# Mutating a nanobody against dihydroorotate dehydrogenase

The target was dihydroorotate dehydrogenase from Hyphomicrobiales.

Target sequence: MEDTELPVLIYTTFASLDDAKTVGGALVDARLAACVNVFPGMVSIYQWEGVRETADEVAMIVKTRAGLTDAVLTEVKRLHPYEVPALLVLPTQGGGAEYCAWIVEETQAGPQGGRV

Starting nanobody, numbered sequentially: QVQLQESGGGLVAAGGSLRLSCAASGNISRIAVMGWYRQAPGKERELVASISSKGVIDYADSVKGRFTISRDNAKNTVYLAMASLKPEDTAVYYCAANGNPYHVARLNENSPNIYWGQGTQVTVSS

The two are predicted to dock like this:
Amino acid sequence: MEDTELPVLIYTTFASLDDAKTVGGALVDARLAACVNVFPGMVSIYQWEGVRETADEVAMIVKTRAGLTDAVLTEVKRLHPYEVPALLVLPTQGGGAEYCAWIVEETQAGPQGGRV
Amino acid sequence: QVQLQESGGGLVAAGGSLRLSCAASGNISRIAVMGWYRQAPGKERELVASISSKGVIDYADSVKGRFTISRDNAKNTVYLAMASLKPEDTAVYYCAANGNPYHVARLNENSPNIYWGQGTQVTVSS
């Protein structure tokens, strides 16, 4: 498997499930992701302007091939409701051969073309 | 520290129009979300509209189609164009803002980091 075909995970977070579904759906439709996993019920704990906040958020993991990393980062930043969203790249050492091949197949360039 | 200054309230006849403005100033280079709440006498404060620096817009159902929110990011100023005003729009209108670019796209009245203006009265006569 070429390095550009290795699976990569991209971690991001949202304020709502609907926001995550909208962005995740757009990535899959554009074939920038083979799949996204959306996890409601996440709690974020952080400091902002000296105040500890606890917020209910939604996590999303984007499954794509390494060669699309920059394209995915750019498109998620464009679509994301947050001004500076979390966008963290998690490389993989590969995985199950059939699943990795499926990720490559589903992330080929361009929208689905028309049928004959 | 952020200060919010509203302007543009007043008395107007039913069916009329007003334009509210709110300018943010202080120690912040950008504000992620700005918007408007209103509170009528004896009622809970309610969201009217909000707009983020990325153009994410929310409207209350009661004002959709009549009010338009807009924003000048360079001036940190939010505007509320109010048309087809009704007596039930009578309230004190409060500017609100949240500066957090990492976790906020919409206003939450209960956020500990929301900034509030002093309010401006809008009165719609029947």

All structures and binding changes were computed predictions, not laboratory measurements.

## CDR3 around target Trp48 and Glu53

The first variant put proline in place of Tyr102 and leucine in place of Tyr115, both in the binder's CDR3. Tyr102 had rested against target Trp48 and Val84, while Tyr115 had hydrogen-bonded to target Glu49. There was reason to expect much weaker binding than with the starting design, which remained the baseline. No reliable pose emerged. Proline may have distorted the loop, and leucine's side chain offered no hydrogen bond, but their effects were not separated.

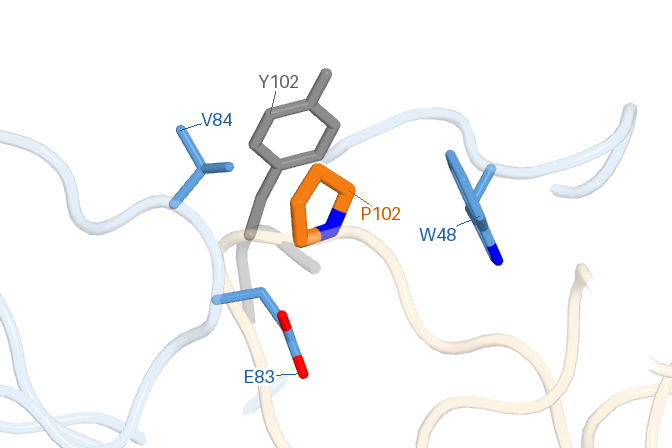
Proline in place of Tyr102, with the old side chain gray, the new one orange, and target Trp48, Glu83 and Val84 blue. Only one of the repeated predictions is pictured each time, with dashes for its possible hydrogen bonds; the discussion ignores those that don't recur across predictions.

Next came arginine in place of Pro112, a CDR3 residue lying against target Val51 and Glu53. Introducing it was predicted to raise binding, and this variant became the baseline. Arg112 only grazed target Glu53, and binder Asn113 lost its hydrogen bond there. However, binder Asn110 now met target Ala55, and binder Glu109 reached target Ala15, albeit near the like-charged target Asp19. A freer loop and a positive charge beside an acidic strand may both have helped.

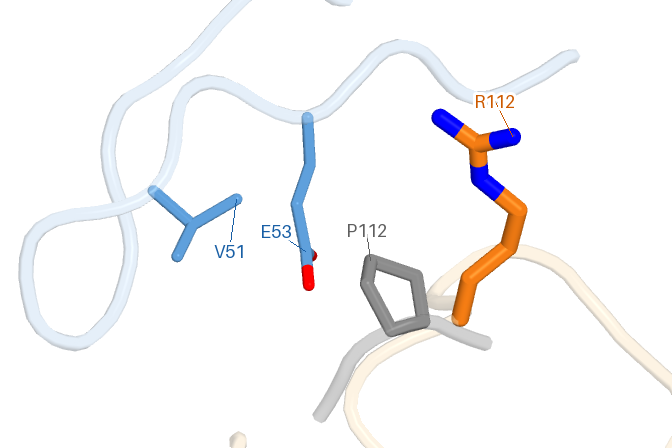
Arginine in place of Pro112, with target Val51 and Glu53.

Histidine in place of Tyr102 changed the ring lying on target Trp48 and Val84. Introducing it into the binder kept predicted affinity about the same, so the baseline stood. His102 gave up Trp48 but still touched Val84 and hydrogen-bonded to its backbone, while binder Asn113 lost a hydrogen bond to target Glu49. The new bond perhaps offset those losses.

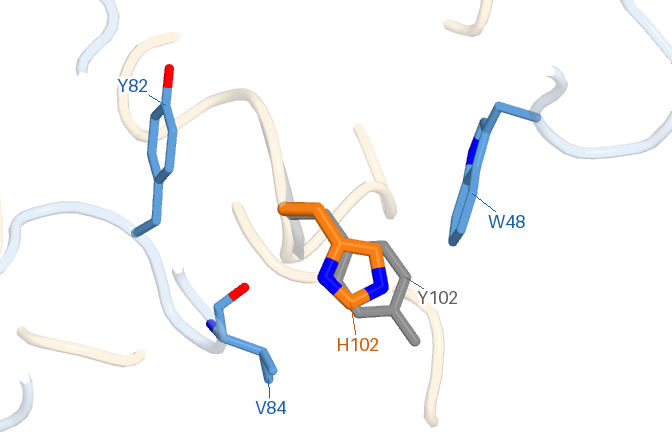
Histidine in place of Tyr102, with target Trp48, Tyr82 and Val84.

## The target's His80 to Val84 loop and its neighbors

Phenylalanine in place of Lys54, in CDR2, came with arginine in place of Ser111, in CDR3. Lys54 had hydrogen-bonded to the backbone of target Lys77, His80 and Tyr82 and leaned on target Glu83; Ser111 had skimmed target Glu53. This variant's computed binding was far weaker than the baseline's, and it was dropped. With no dependable pose, the cause was uncertain, although phenylalanine could not have donated lysine's hydrogen bonds.

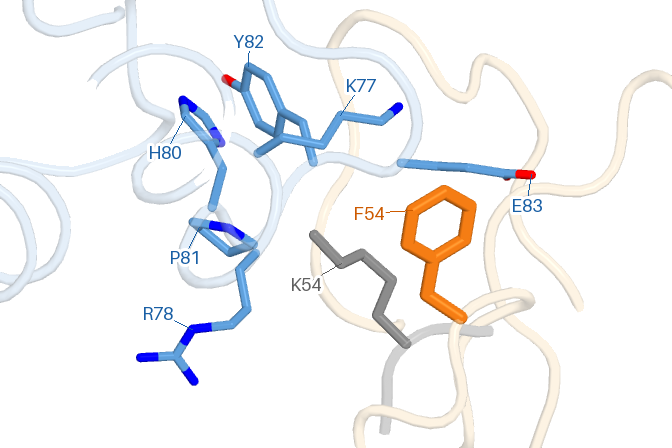
Phenylalanine in place of Lys54, with target Lys77, His80, Tyr82 and Glu83.

Another variant combined asparagine in place of Tyr102 with arginine in place of Ala105. In CDR3, the tyrosine had covered target Trp48 and Val84, and the alanine target Pro81 and Tyr82. The takeaway was that predicted binding deteriorated, so neither mutation was kept. Asn102 traded packing for a hydrogen bond to the Val84 backbone. Arg105 formed a salt bridge with target Asp19, but binder Arg106 lost its own. The design had probably sacrificed aromatic packing merely to relocate a charge pair.

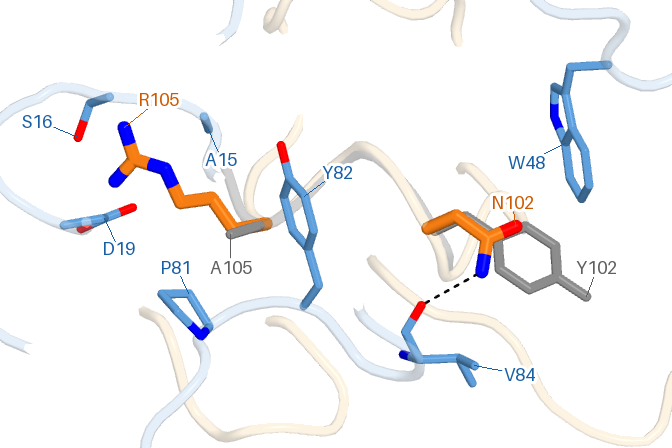
Arginine in place of Ala105 and asparagine in place of Tyr102, with target Asp19, Trp48, Pro81 and Val84.

Serine in place of Arg30, in CDR1, accompanied serine in place of Gly99, in CDR3. The old residues had only brushed target Glu83 and Trp48, respectively. There was reason to expect neither stronger nor weaker binding, and the baseline was retained. Ser30 stayed marginal, while Ser99 gained a hydrogen bond to target Glu49, perhaps worth little more than the bonds to water it replaced.

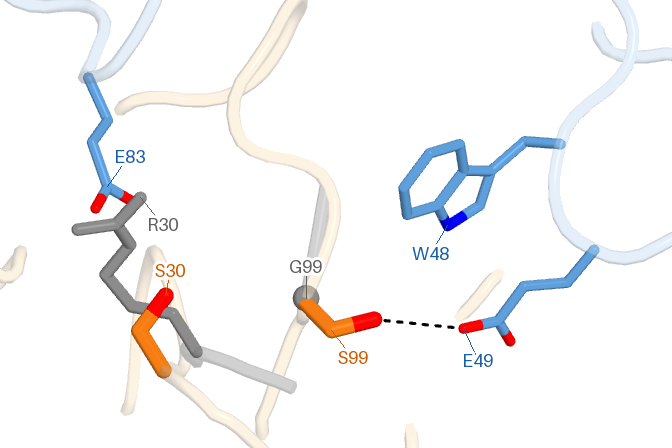
Serine in place of both Gly99 and Arg30, with target Trp48, Glu49 and Glu83.

## Target Trp48 and the strand through Asp56

Serine in place of Arg30 returned, now with phenylalanine in place of Tyr102 and glycine in place of Ser111. Tyr102 had sat against target Trp48 and Val84, whereas Arg30 and Ser111 had scarcely reached target Glu83 and Glu53, respectively. Introducing the three was expected to raise binding, and all entered the baseline.

Phe102 preserved the packing without a hydroxyl, and Ser30 remained peripheral. Around Gly111, binder Asn110 exchanged its contact with target Ala55 for a hydrogen bond to target Asp56, and binder Arg112 settled against Ala55 and bonded to the Asp56 backbone. Binder Glu109 no longer sat close to target Asp19, though binder Asn113 left Trp48. Glycine's flexibility may have fitted the loop to the strand, but no mutation could be credited alone.

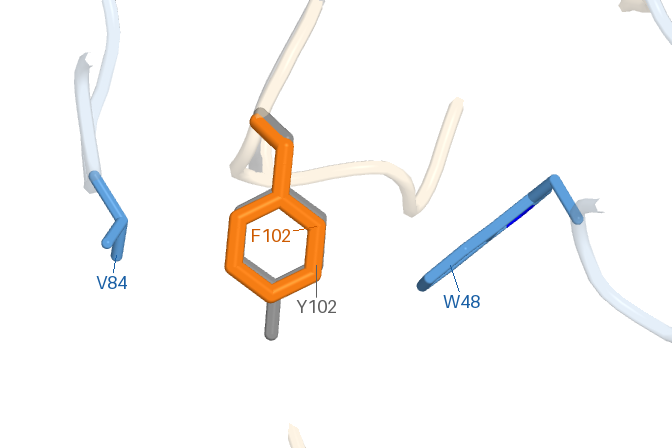
Phenylalanine in place of Tyr102, with target Trp48 and Val84.

Serine in place of Asn110 shortened the CDR3 side chain that bonded to target Asp56. Introducing it left modelled affinity about level, and the baseline kept asparagine. Serine also hydrogen-bonded to Asp56, suggesting that either small polar residue could serve.

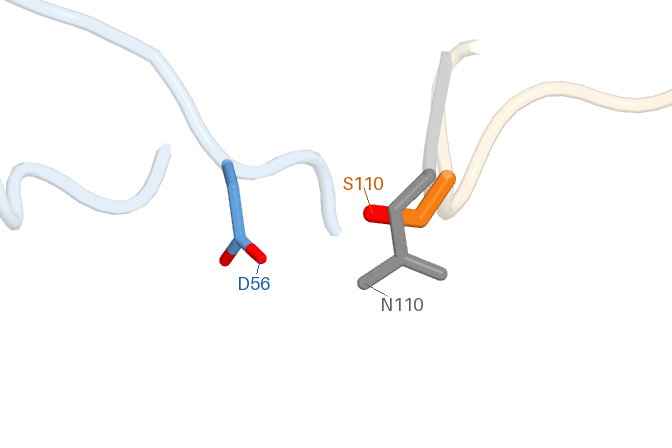
Serine in place of Asn110, with target Asp56.

## Around target Glu83 and Trp48

Lysine in place of Ser53, in CDR2, was paired with alanine in place of Val104, in CDR3. Ser53 had hydrogen-bonded to target Glu83, and Val104 had lightly touched target Pro81 and Tyr82. This variant's predicted binding was stronger than that of the baseline, which it replaced. Lys53 formed a salt bridge with Glu83, while Ala104 just grazed Tyr82. The charge pair was the likelier cause, although the mutations were not tried separately.

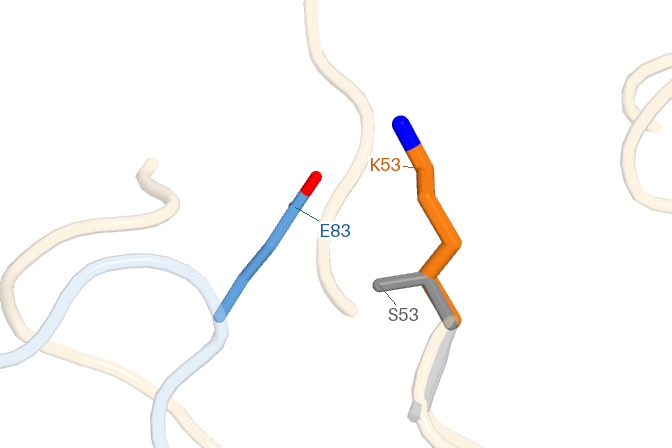
Lysine in place of Ser53, with target Glu83.

The following variant carried serine in place of Lys54, arginine in place of Pro101 and asparagine in place of His103. Lys54 had gripped the target backbone at Lys77, His80 and Tyr82. In CDR3, Pro101 had nestled against target Trp48, Glu83 and Val84, pairing backbones with the latter two. His103 had touched target Tyr46 and hydrogen-bonded to target Glu57 and, through its backbone, target Tyr82.

The takeaway was a large fall in computed binding, leaving the baseline unchanged. Ser54 made none of lysine's hydrogen bonds, Arg101 gained a salt bridge with Glu83 but left Trp48, and Asn103 kept histidine's contacts. Binder Arg112 also let go of target Ala55 and Asp56. These losses apparently outweighed the added charge pair.

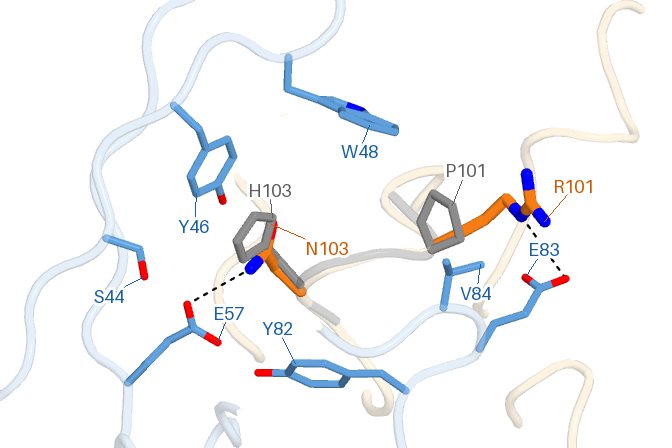
Arginine in place of Pro101 and asparagine in place of His103, with target Tyr46, Trp48, Glu57 and Glu83.

Serine in place of Asn100, alanine in place of Pro101 and asparagine in place of Arg112 were tried together. The first two old residues had both contacted target Trp48. Arg112 by now lay on target Ala55, hydrogen-bonded to target Asp56 and Tyr82, and formed a salt bridge with target Glu57. There was reason to expect far weaker binding, and the variant was set aside. Ser100 hardly reached Trp48, Ala101 lost it despite keeping its backbone bonds, and Asn112 touched only target Glu53. The smaller side chains seemed unable to span the same surface.

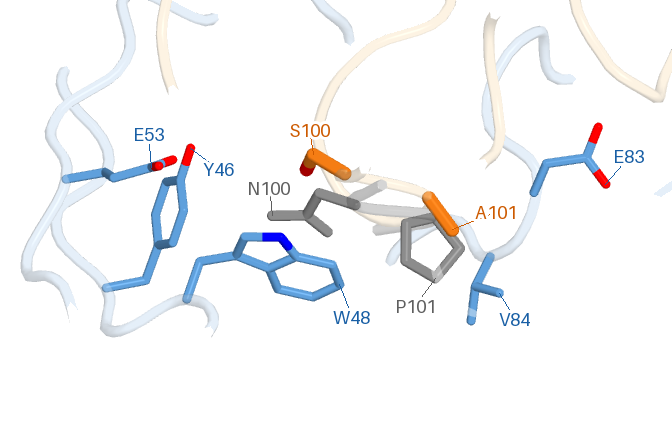
Alanine in place of Pro101 and serine in place of Asn100, with target Trp48, Glu83 and Val84.

Lysine in place of Gly99 added a long side chain where the binder had merely brushed target Trp48. Introducing it was predicted to lower binding sharply, so glycine stayed. Lys99 did form a salt bridge with target Glu49. Yet binder Arg112 lost its hold on target Ala55, Asp56 and Tyr82, and binder Glu109 approached target Asp19. Since serine had been tolerated here in an earlier pair, lysine's size or charge probably displaced the loop. A favorable local contact could thus come with costs many residues away.

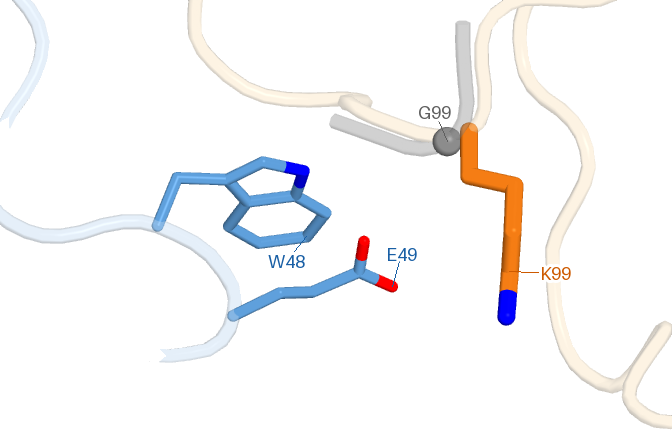
Lysine in place of Gly99, with target Trp48 and Glu49.

## The surface at target Tyr46 and Glu57

Arginine in place of His103 came with serine in place of Ala105 and glycine in place of Arg112. His103 had engaged target Tyr46, Glu57 and Tyr82; Ala105, target Pro81 and Tyr82; and Arg112, target Ala55 through Glu57 and Tyr82. Introducing these mutations greatly lowered predicted affinity, and none was carried forward. Arg103 kept Tyr46 and formed a salt bridge with Glu57, but Gly112 offered only a backbone bond to target Glu53. All three positions lost Tyr82, which plausibly contributed to the decline.

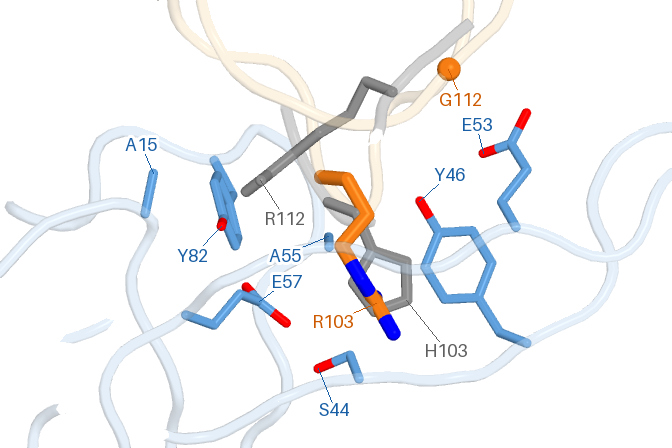
Arginine in place of His103 and glycine in place of Arg112, with target Tyr46, Glu53, Glu57 and Tyr82.

Proline was then put in place of each of Gly99, His103 and Arg112. The glycine had skirted target Trp48, and the other two had shared target Glu57 and Tyr82. This variant's modelled binding was much weaker than the baseline's, and it was discarded. No trustworthy pose was available to explain why. Prolines restrict the backbone and lack an amide hydrogen, so they may have prevented CDR3 from taking its bound shape.

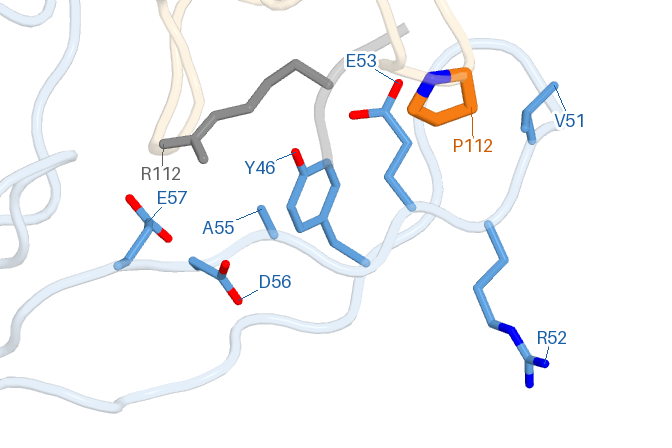
Proline in place of Arg112, laid onto the baseline's pose, with target Glu53, Ala55, Asp56 and Glu57.

Tyrosine in place of Pro101 was combined with methionine in place of His103 and isoleucine in place of Gly111. Pro101 had fitted against target Trp48, Glu83 and Val84, His103 had bonded to target Glu57 and Tyr82, and Gly111 had skimmed target Glu53 through Ala55. The takeaway was that expected binding deteriorated steeply, so the baseline held. Tyr101 lost Trp48 and the backbone bond to Glu83, Met103 packed without hydrogen bonding, and Ile111 found no lasting contact. Hydrophobic bulk appeared to be a poor substitute for loop shape and polar contacts.

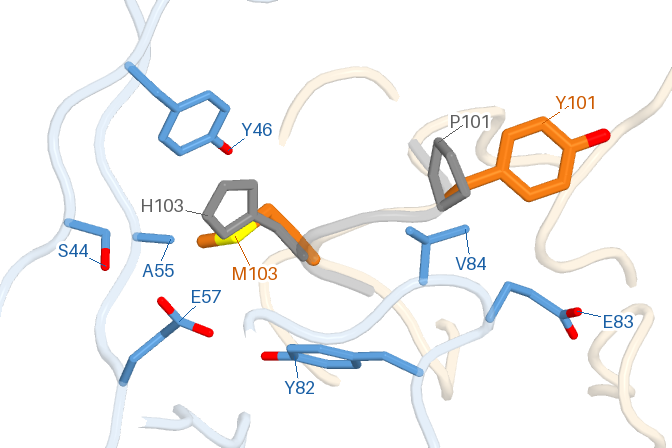
Tyrosine in place of Pro101 and methionine in place of His103, with target Tyr46, Glu57, Glu83 and Val84.

## Polar contacts at target Asp19, Glu53 and Lys77

Serine in place of Arg106 and threonine in place of Asn113 altered CDR3's salt bridge to target Asp19 and its hydrogen bonds and packing at target Glu53, respectively. There was reason to expect much weaker binding, and both were rejected. Ser106 had no stable partner, Thr113 kept the hydrogen bonds without the packing, and binder Arg112 lost its bond to target Tyr82. The missing salt bridge was a likely contributor, though its effect was not isolated.

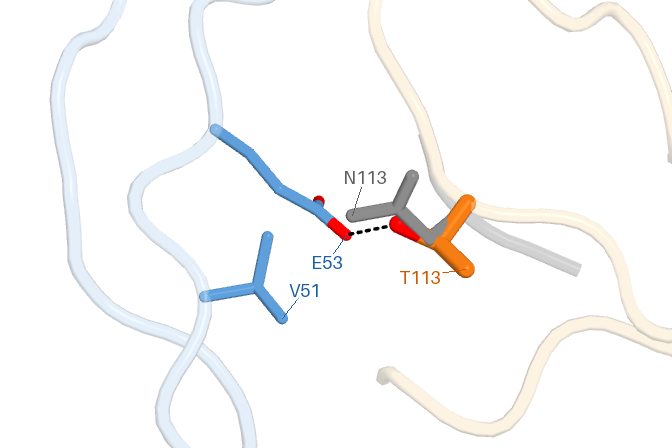
Threonine in place of Asn113, with target Val51 and Glu53.

Glutamine in place of Lys54 was joined by valine in place of Gly111. The lysine had bonded to the backbone of target Lys77, His80 and Tyr82, and the glycine had lain lightly along target Glu53 through Ala55. Introducing the pair was predicted to lower binding greatly, and the baseline remained. Gln54 bonded instead to the backbone of target Pro81. Val111 made no persistent contact, and neighboring Arg112 released target Ala55, Asp56 and Tyr82. Neutral glutamine probably suited the clustered carbonyls less well, while valine, like isoleucine, may have stiffened CDR3.

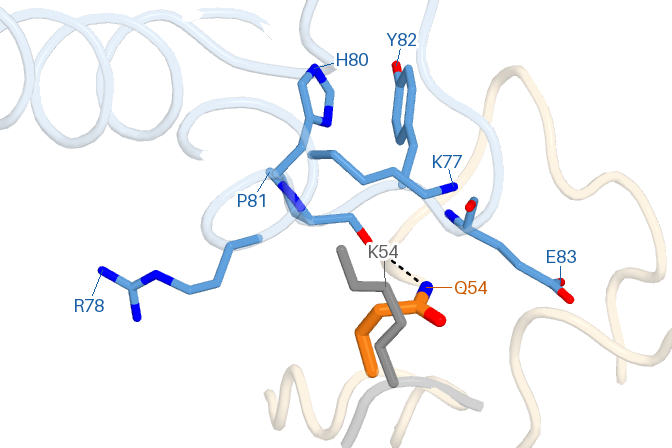
Glutamine in place of Lys54, with target Lys77, His80, Pro81 and Tyr82.

## The whole interface

The best design carried serine in place of Arg30, lysine in place of Ser53, phenylalanine in place of Tyr102, alanine in place of Val104, glycine in place of Ser111 and arginine in place of Pro112. Its interface was confidently modelled, and its predicted binding was far stronger than the starting nanobody's.

Final sequence: QVQLQESGGGLVAAGGSLRLSCAASGNISSIAVMGWYRQAPGKERELVASISKKGVIDYADSVKGRFTISRDNAKNTVYLAMASLKPEDTAVYYCAANGNPFHAARLNENGRNIYWGQGTQVTVSS

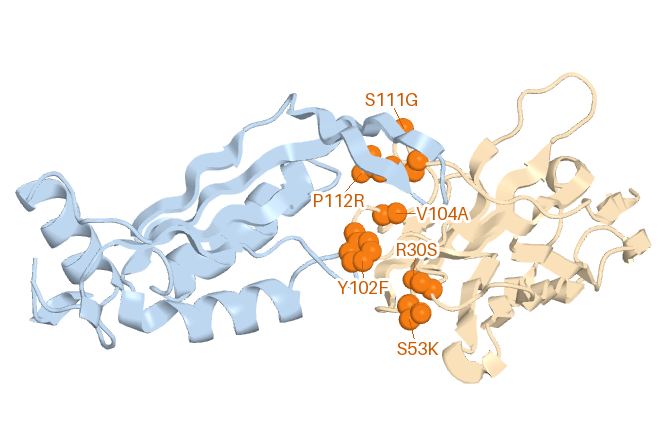
The final complex, with the target pale blue, the binder pale orange and side chains that differ from the start as orange spheres.

The predictions favored well-placed positive charges on the binder: Lys53 at target Glu83, Lys54 at the backbone around target His80, Arg106 at target Asp19 and Arg112 at target Glu57. Over target Trp48 and Val84, they favored binder Pro101 and an aromatic ring at position 102. They also favored keeping the hydrogen bonds from binder His103, Asn113 and Tyr115 to target Glu57, Glu53 and Glu49, respectively, with small residues at binder positions 99 and 111. Positions 30 and 110 tolerated serine.

They disfavored extra prolines in CDR3, bulk at position 111 and replacement of Lys54, although that evidence came from combined mutations. Added positive charge was not enough in itself: lysine at binder position 99 gained a salt bridge, yet the loop lost contacts elsewhere and predicted binding fell sharply.